Side-chain preferences of an antibody Fv against an ABM domain-containing protein

A methionine projects from a helix of the target, a bacterial ABM domain-containing protein, and meets a tryptophan and a tyrosine of the starting antibody Fv. Around it lie polar glutamines, a proline-bearing loop and a neighbouring strand. All structures and changes in binding described here come from computation, not experiment.

Target sequence: MANITVLVSYRSLPDQIDLAKRDLTSLIATVQAIEADCGGITLLQDANDPTRFTLFENWPSQAVFLGPHMQQPHIQAFIQKAGAFLAGPPDISFWHPASRP

Starting Fv: VH: QVQLVQSGAEVKKPGASVKVSCKASGYTFLWYGVNWVRQAPGQGLEWMGEILLLNGSTYYDEKFQGRVTMTRDTSISTAYMELSRLRSDDTAVYYCARLGKDDGHIAFYWGQGTTVTVSS VL: DIQMTQSPSFLSASVGDRVTITCRASQSISSYLAWYQQKPEKAPKRLIYKASTLDSGVPSRFSGSGSGTEFTLTISSLQPEDFATYYCQQELSNPRTFGQGTKLEIK

This is the structural model for those sequences.
């Protein structure tokens, strides 16, 4: 059973931190309610830069995240409005758990 | 209107390389991978790999590992697939495909295909 | 890699017929399956993703079902423009492998 951790990092516009936090929180609630294959999403805010947000997400695979997940109407709606409170596209990276030897 | 336009047909000799381009116009989703799929004459579809336009991350099917390189130039909305050390069984139509949005609708768009013929 | 096997490989049918094409995965792919239609000398067109979700602009006579390892594409009343080759593709993991295809021809 393959699992993937996805890190999605955003920077808000300087005067839109509260709107970004609110809309990211709403998006996460929607994803977890609608997408049964989502393994959970945690919203993190940078301790030293309140404009920086990172979503720690668990999904079945990179293919699922980039394909079916990204095609969801709620994801597309979020992308369409994100320019009002986010400074640009996110950074997205894919990770497997690693262990110390 | 979303369009994927690929470079023209190529005739190559065994051992050469080919580089196919795929230019997107219209609305572009940088968050999705550009998929490359090929089809040998009379055969089915074969997934080759993908490149994420946002950061250039790639995944290649193992059968092409070491021979395929996928790149992109986001400033001109273009993805590239290069296949090296060509063999006669690489003769195929090569397609790029990706998600796009047109008139409020999201769909999966394909380029017109690029015929690559490998013959001595 | 996940192997995808379609049946039948070839199907002859008449306009108005109900046809069903099946696709089997070598291991569970949940519902992460897409269906494509390809006409001669044309690029494929996606009809369905996530097993049962119709793509925009696809006629309602097309439907998909299944989960796990077994999936079906159904055309409820075959039209002249539906004669084509159909492919399934698993979308669970890379490489996102295709089935070998089902050629649907006019009887």

Numbering is sequential along each chain. Antibody residues are marked heavy or light, and all others belong to the target. Each mutant is made from and compared with the reference, the best design so far.

The first mutant, with leucine in place of heavy Tyr32 and lysine in place of light Ser30, is predicted to stabilize the complex and becomes the reference. The leucine still rests against Met70 but lacks the tyrosine's hydrogen bonds to Gln76 and the Met70 backbone. The lysine only grazes Asp37 and Pro60, while heavy Tyr59 gains contact with Gln62. Attraction between the lysine and Asp37 may help, but the effects of the mutations cannot be separated.

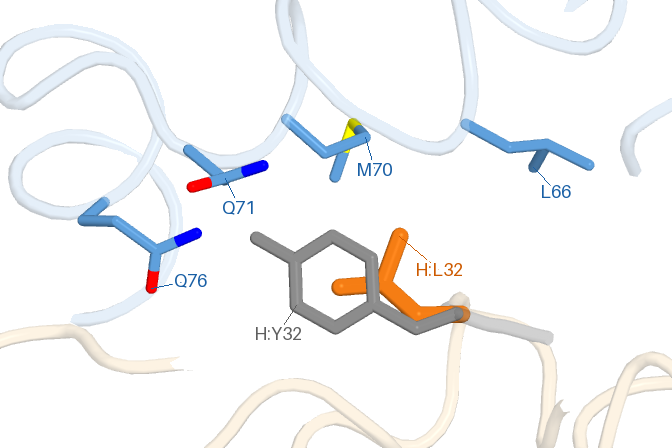
Leucine in place of heavy Tyr32, with the old side chain gray, the new one orange and target Leu66, Met70, Gln71 and Gln76 blue. Each close-up shows one of several predicted models, with close polar atoms joined by dashes; a bond that most other predictions lack is treated as absent in the text.

Isoleucine in place of heavy Leu32, with arginine in place of light Lys30, leaves predicted stability about the same, and the reference stands. The isoleucine, branched nearer the backbone, loses Met70, whereas the arginine forms a salt bridge with Asp37 and lies against Pro60. Loss and gain may cancel.

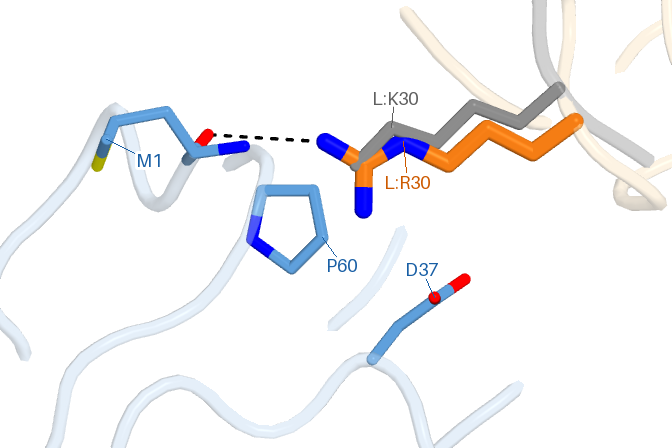
Arginine in place of light Lys30, beside target Met1, Asp37 and Pro60.

Threonine in place of heavy Tyr27 and phenylalanine in place of light Lys30 are together predicted to destabilize the complex greatly. The tyrosine's faint contact with Ile79 disappears, as do the lysine's with Asp37 and Pro60. Heavy Trp31 also loses Tyr10, and heavy Tyr59 loses Gln62, so the cost may be partly indirect.

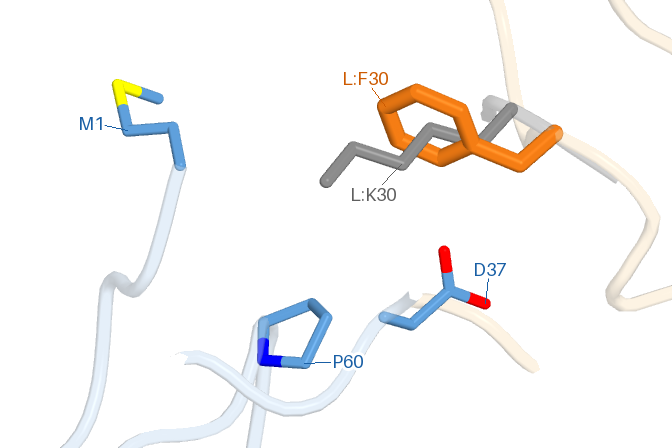
Phenylalanine in place of light Lys30, with target Met1, Asp37 and Pro60.

Serine in place of heavy Leu54 is predicted to stabilize the complex and is carried forward. The leucine lies against Pro89, Pro90 and Ile92; the serine keeps Pro89 and hydrogen-bonds to the Pro90 backbone. Heavy Leu30 now reaches Pro89, and heavy Trp31 reaches Ala82 and Gly88, although packing fades between heavy Phe29 and Gln76 and between heavy Leu32 and Met70. A small hydroxyl side chain probably satisfies a backbone carbonyl while letting its neighbours settle against the target loop.

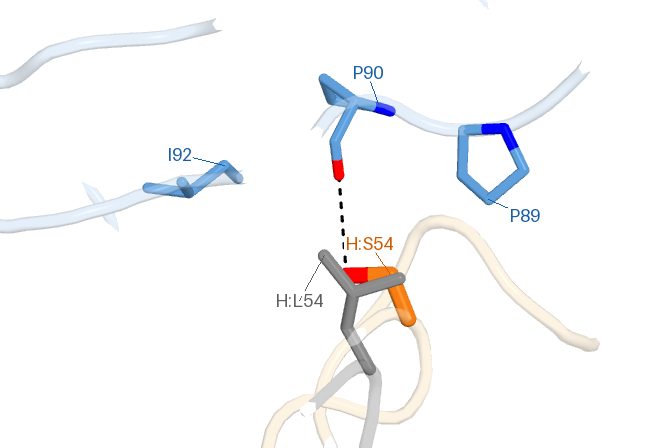
Serine in place of heavy Leu54, near target Pro89, Pro90 and Ile92.

With serine in place of light Lys30 and lysine in place of light Arg96, a large destabilization is predicted. The serine hydrogen-bonds to Asp37 and the new lysine preserves contact with Ala63, so the local contacts do not explain the result. Farther away, heavy Trp31 trades Tyr10, Ala82 and Gly88 for Ile92, which suggests a shifted fit.

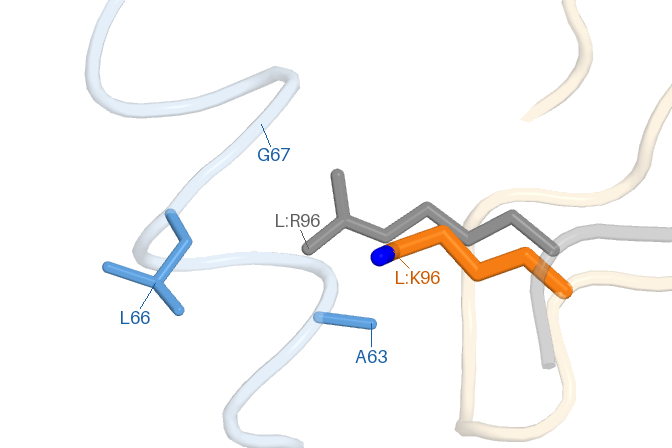
Lysine in place of light Arg96, with target Ala63, Leu66 and Gly67.

Asparagine in place of light Glu91 is predicted to destabilize the complex severely. The glutamate sits against Pro68, but the mutant cannot be placed reliably on the target, so its contacts are unknown. Either the length or the charge of the glutamate could matter.

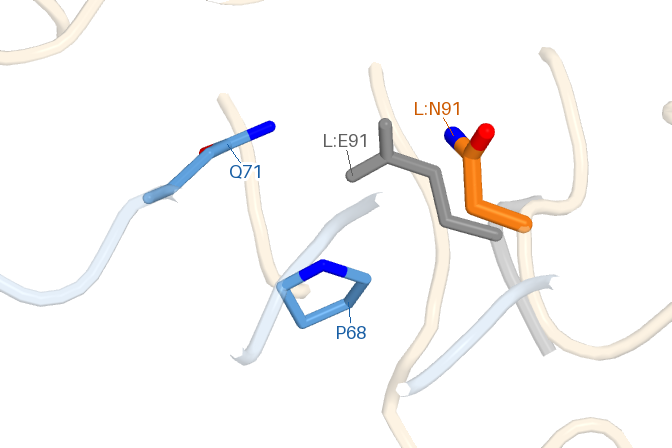
Asparagine in place of light Glu91, with target Pro68 and Gln71.

Aspartate in place of heavy Tyr59 is predicted to destabilize the complex. The aromatic ring spans Gln62, Leu66 and Phe94, whereas the aspartate scarcely reaches Gln62. A short, charged side chain seems a poor cover for this largely nonpolar patch. Heavy Leu30 and heavy Trp31 also lose the contacts that arrived with heavy Ser54.

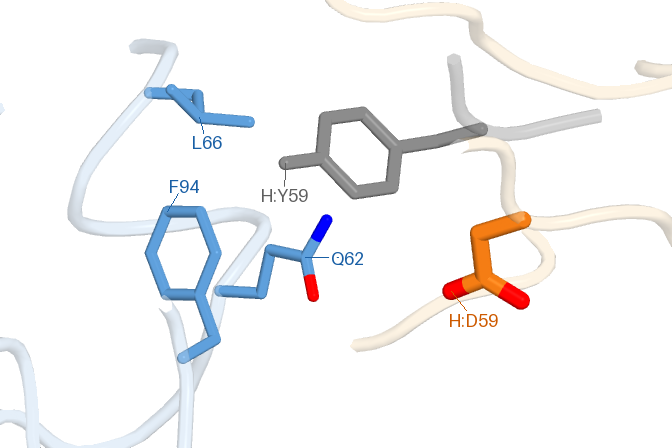
Aspartate in place of heavy Tyr59, with target Gln62, Leu66 and Phe94.

For serine in place of heavy Asn55, the prediction is a destabilized complex. The asparagine hydrogen-bonds to Asp91 and the Ile92 backbone. Serine makes no lasting contact, and the adjacent bond from heavy Ser54 to Pro90 also goes. The strand appears to need the reach of an amide, which can both donate and accept hydrogen bonds.

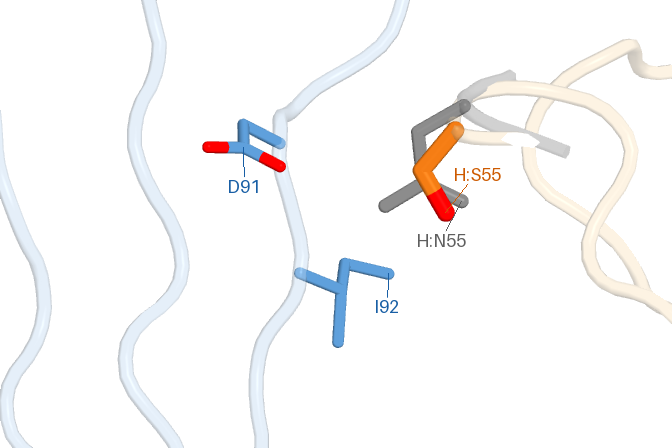
Serine in place of heavy Asn55, beside target Asp91 and Ile92.

Serine in place of heavy Phe29, combined with tyrosine in place of heavy Leu32, is predicted to stabilize the complex, and both enter the reference. The phenylalanine has no persistent contact by this stage, and the serine merely brushes Ile79. The restored tyrosine turns the leucine's faint contacts into packing against Met70 and Gln76, with a hydrogen bond to the latter. This is a plausible source of the gain, though neither mutation is tested alone.

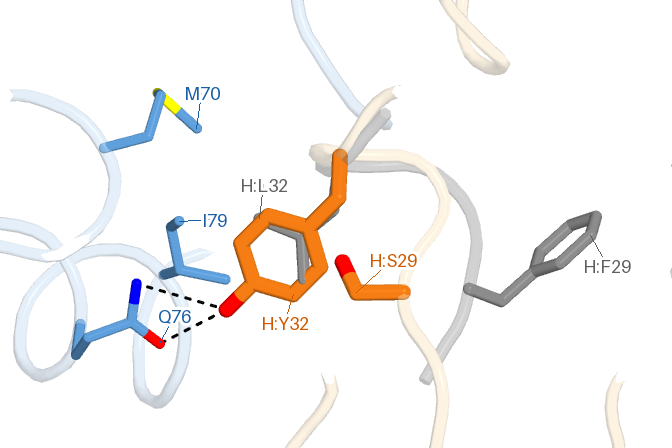
Tyrosine in place of heavy Leu32 and serine in place of heavy Phe29, with target Met70, Gln76 and Ile79.

The mutant with threonine in place of heavy Glu50 and lysine in place of light Ser93 is predicted to destabilize the complex greatly. The threonine loses the glutamate's contact with Leu66, and of the serine's weak contacts with Met1, Ser61 and Ala63, the lysine keeps only the last. These modest losses hardly explain the outcome; the shift toward positive charge may contribute.

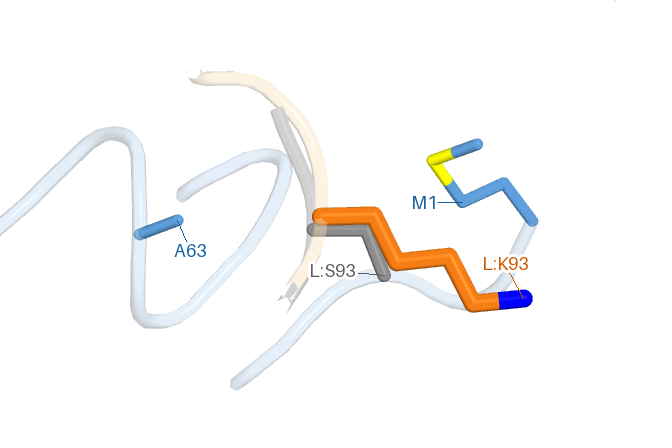
Lysine in place of light Ser93, with target Met1 and Ala63.

Serine in place of heavy Tyr32 and valine in place of heavy Ser57 are jointly predicted to destabilize the complex. The new serine loses Gln76 and only skims Met70, and the valine gives up a marginal contact with Ile92. Heavy Leu52 picks up Ile92, but heavy Tyr59 leaves Gln62, Leu66 and Phe94. Lost aromatic packing in both regions is a likely cause.

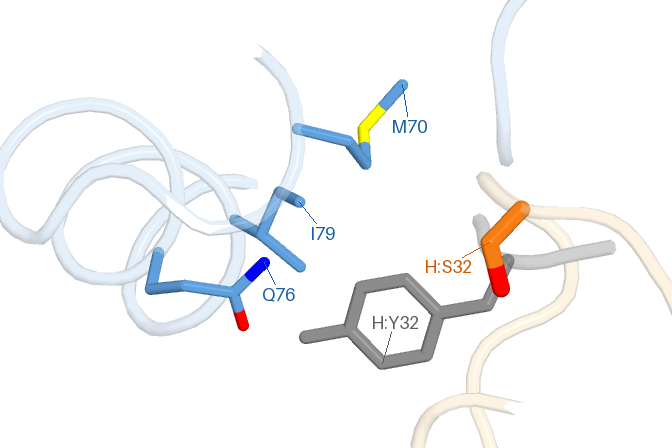
Serine in place of heavy Tyr32, with target Met70, Gln76 and Ile79.

Isoleucine in place of heavy Leu99, with histidine in place of light Arg96, is predicted to be roughly neutral, and neither is kept. The new side chains retain the contacts with Gln71 and Ala63, respectively. Heavy Tyr32 gains a hydrogen bond to the Met70 backbone while heavy Glu50 loses Leu66, perhaps an even exchange.

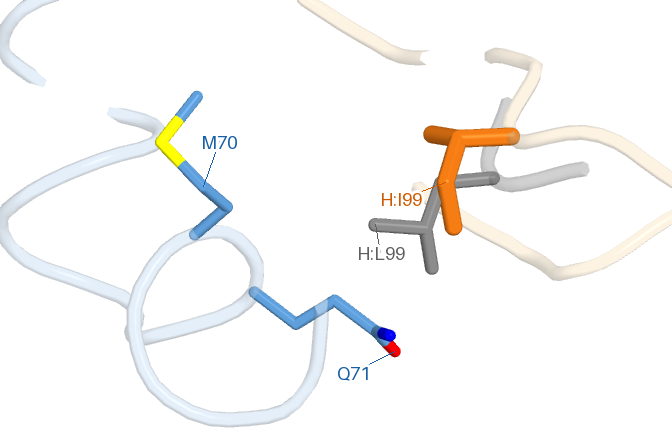
Isoleucine in place of heavy Leu99, near target Met70 and Gln71.

Phenylalanine in place of light Leu92 makes no appreciable difference to predicted stability, so the reference is unchanged. The hydrogen bond to Ser61 survives, as suits a bond made by the antibody's backbone. The ring adds packing against Pro60 and Val64, without evident benefit.

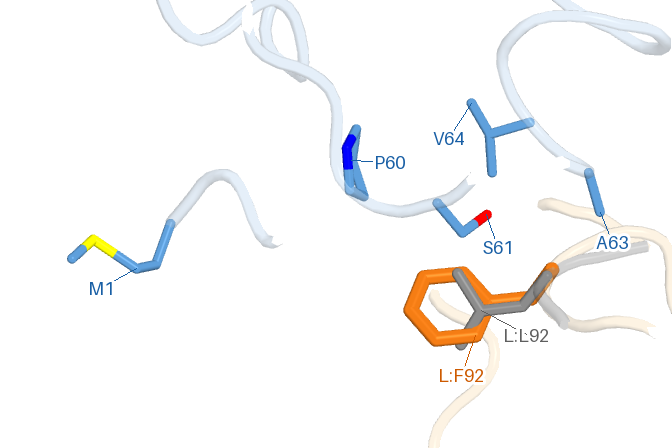
Phenylalanine in place of light Leu92, among target Pro60, Ser61, Ala63 and Val64.

Arginine in place of both heavy Tyr32 and light Lys30 is predicted to destabilize the complex strongly. The heavy-chain arginine loses Met70 and hardly meets Gln76, while the light-chain arginine again pairs with Asp37 and rests on Pro60. Since the latter also occurs in a neutral mutant, suspicion falls on exchanging a ring for a charge beside the nonpolar methionine.

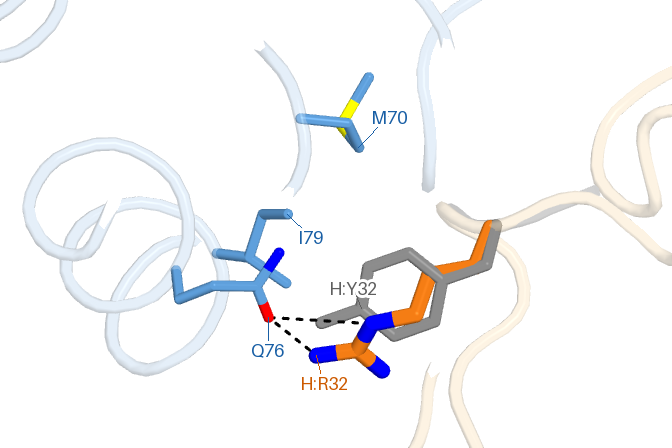
Arginine in place of heavy Tyr32, with target Met70, Gln76 and Ile79.

With arginine in place of heavy Glu50 and glycine in place of light Asn94, the complex is predicted to be greatly destabilized. In the reference, the glutamate contacts Leu66 and the asparagine lightly touches Gln62 and Ala63; the mutant has no trustworthy bound structure. Charge reversal or a more flexible loop could be responsible.

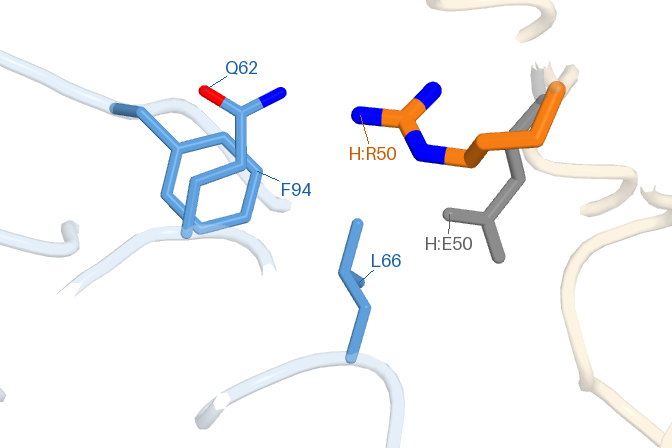
Arginine in place of heavy Glu50, laid onto the reference pose, with target Gln62, Leu66 and Phe94.

Glutamine in place of light Tyr32 is predicted to destabilize the complex sharply. It keeps the hydrogen bond to Asp37 and the contact with Val64, but loses the ring's packing against Asp37 and Pro68. The broad aromatic face thus seems to supply something that hydrogen bonding alone cannot.

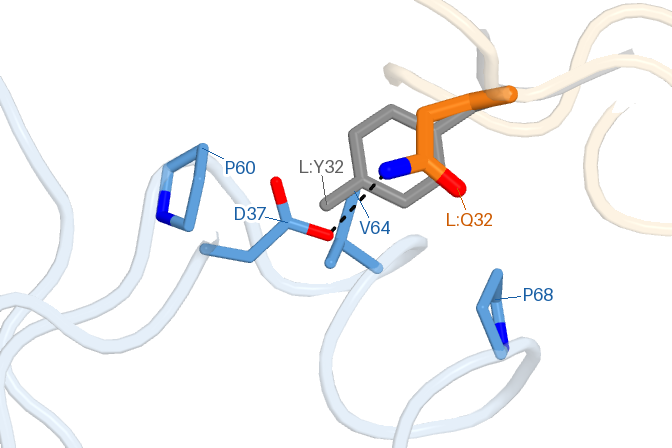
Glutamine in place of light Tyr32, with target Asp37, Pro60, Val64 and Pro68.

The best design overall carries serine in place of heavy Phe29, serine in place of heavy Leu54 and lysine in place of light Ser30, with heavy Tyr32 restored. Its complex is predicted to be far more stable than that of the starting Fv.

Final Fv: VH: QVQLVQSGAEVKKPGASVKVSCKASGYTSLWYGVNWVRQAPGQGLEWMGEILLSNGSTYYDEKFQGRVTMTRDTSISTAYMELSRLRSDDTAVYYCARLGKDDGHIAFYWGQGTTVTVSS VL: DIQMTQSPSFLSASVGDRVTITCRASQSIKSYLAWYQQKPEKAPKRLIYKASTLDSGVPSRFSGSGSGTEFTLTISSLQPEDFATYYCQQELSNPRTFGQGTKLEIK

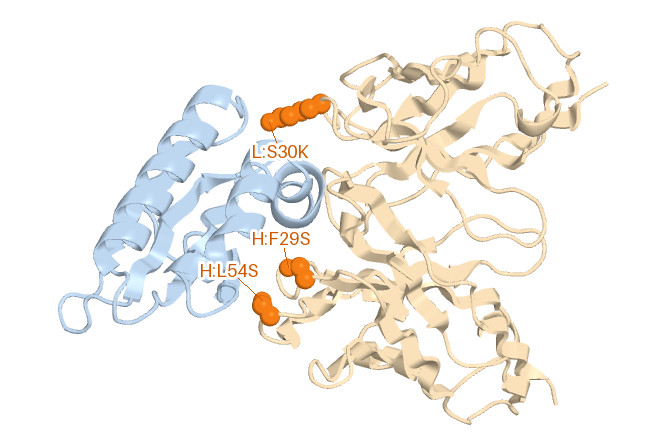
The final complex, with the target pale blue, the antibody pale orange and side chains that differ from the start as orange spheres.

The predictions favor an interface carried by aromatic side chains: heavy Tyr32 on Met70 and Gln76, heavy Tyr59 across Gln62, Leu66 and Phe94, and light Tyr32 against Asp37, Val64 and Pro68. Heavy Trp31, never mutated here, nestles among Tyr10, Phe78, Ile79 and the proline loop. Along Pro90 to Ile92, the preference is for compact hydrogen-bonding groups, heavy Ser54 and heavy Asn55. The predictions also favor keeping light Glu91 and, on the weaker evidence of paired mutations, heavy Glu50 and a positive charge at light position 30, near Asp37. Light position 92 and heavy position 99 tolerate the hydrophobic alternatives tried. The changes to avoid are small or charged replacements for the interface tyrosines, a flexible amide in place of light Tyr32, a shorter side chain at heavy position 55 and removal of either glutamate.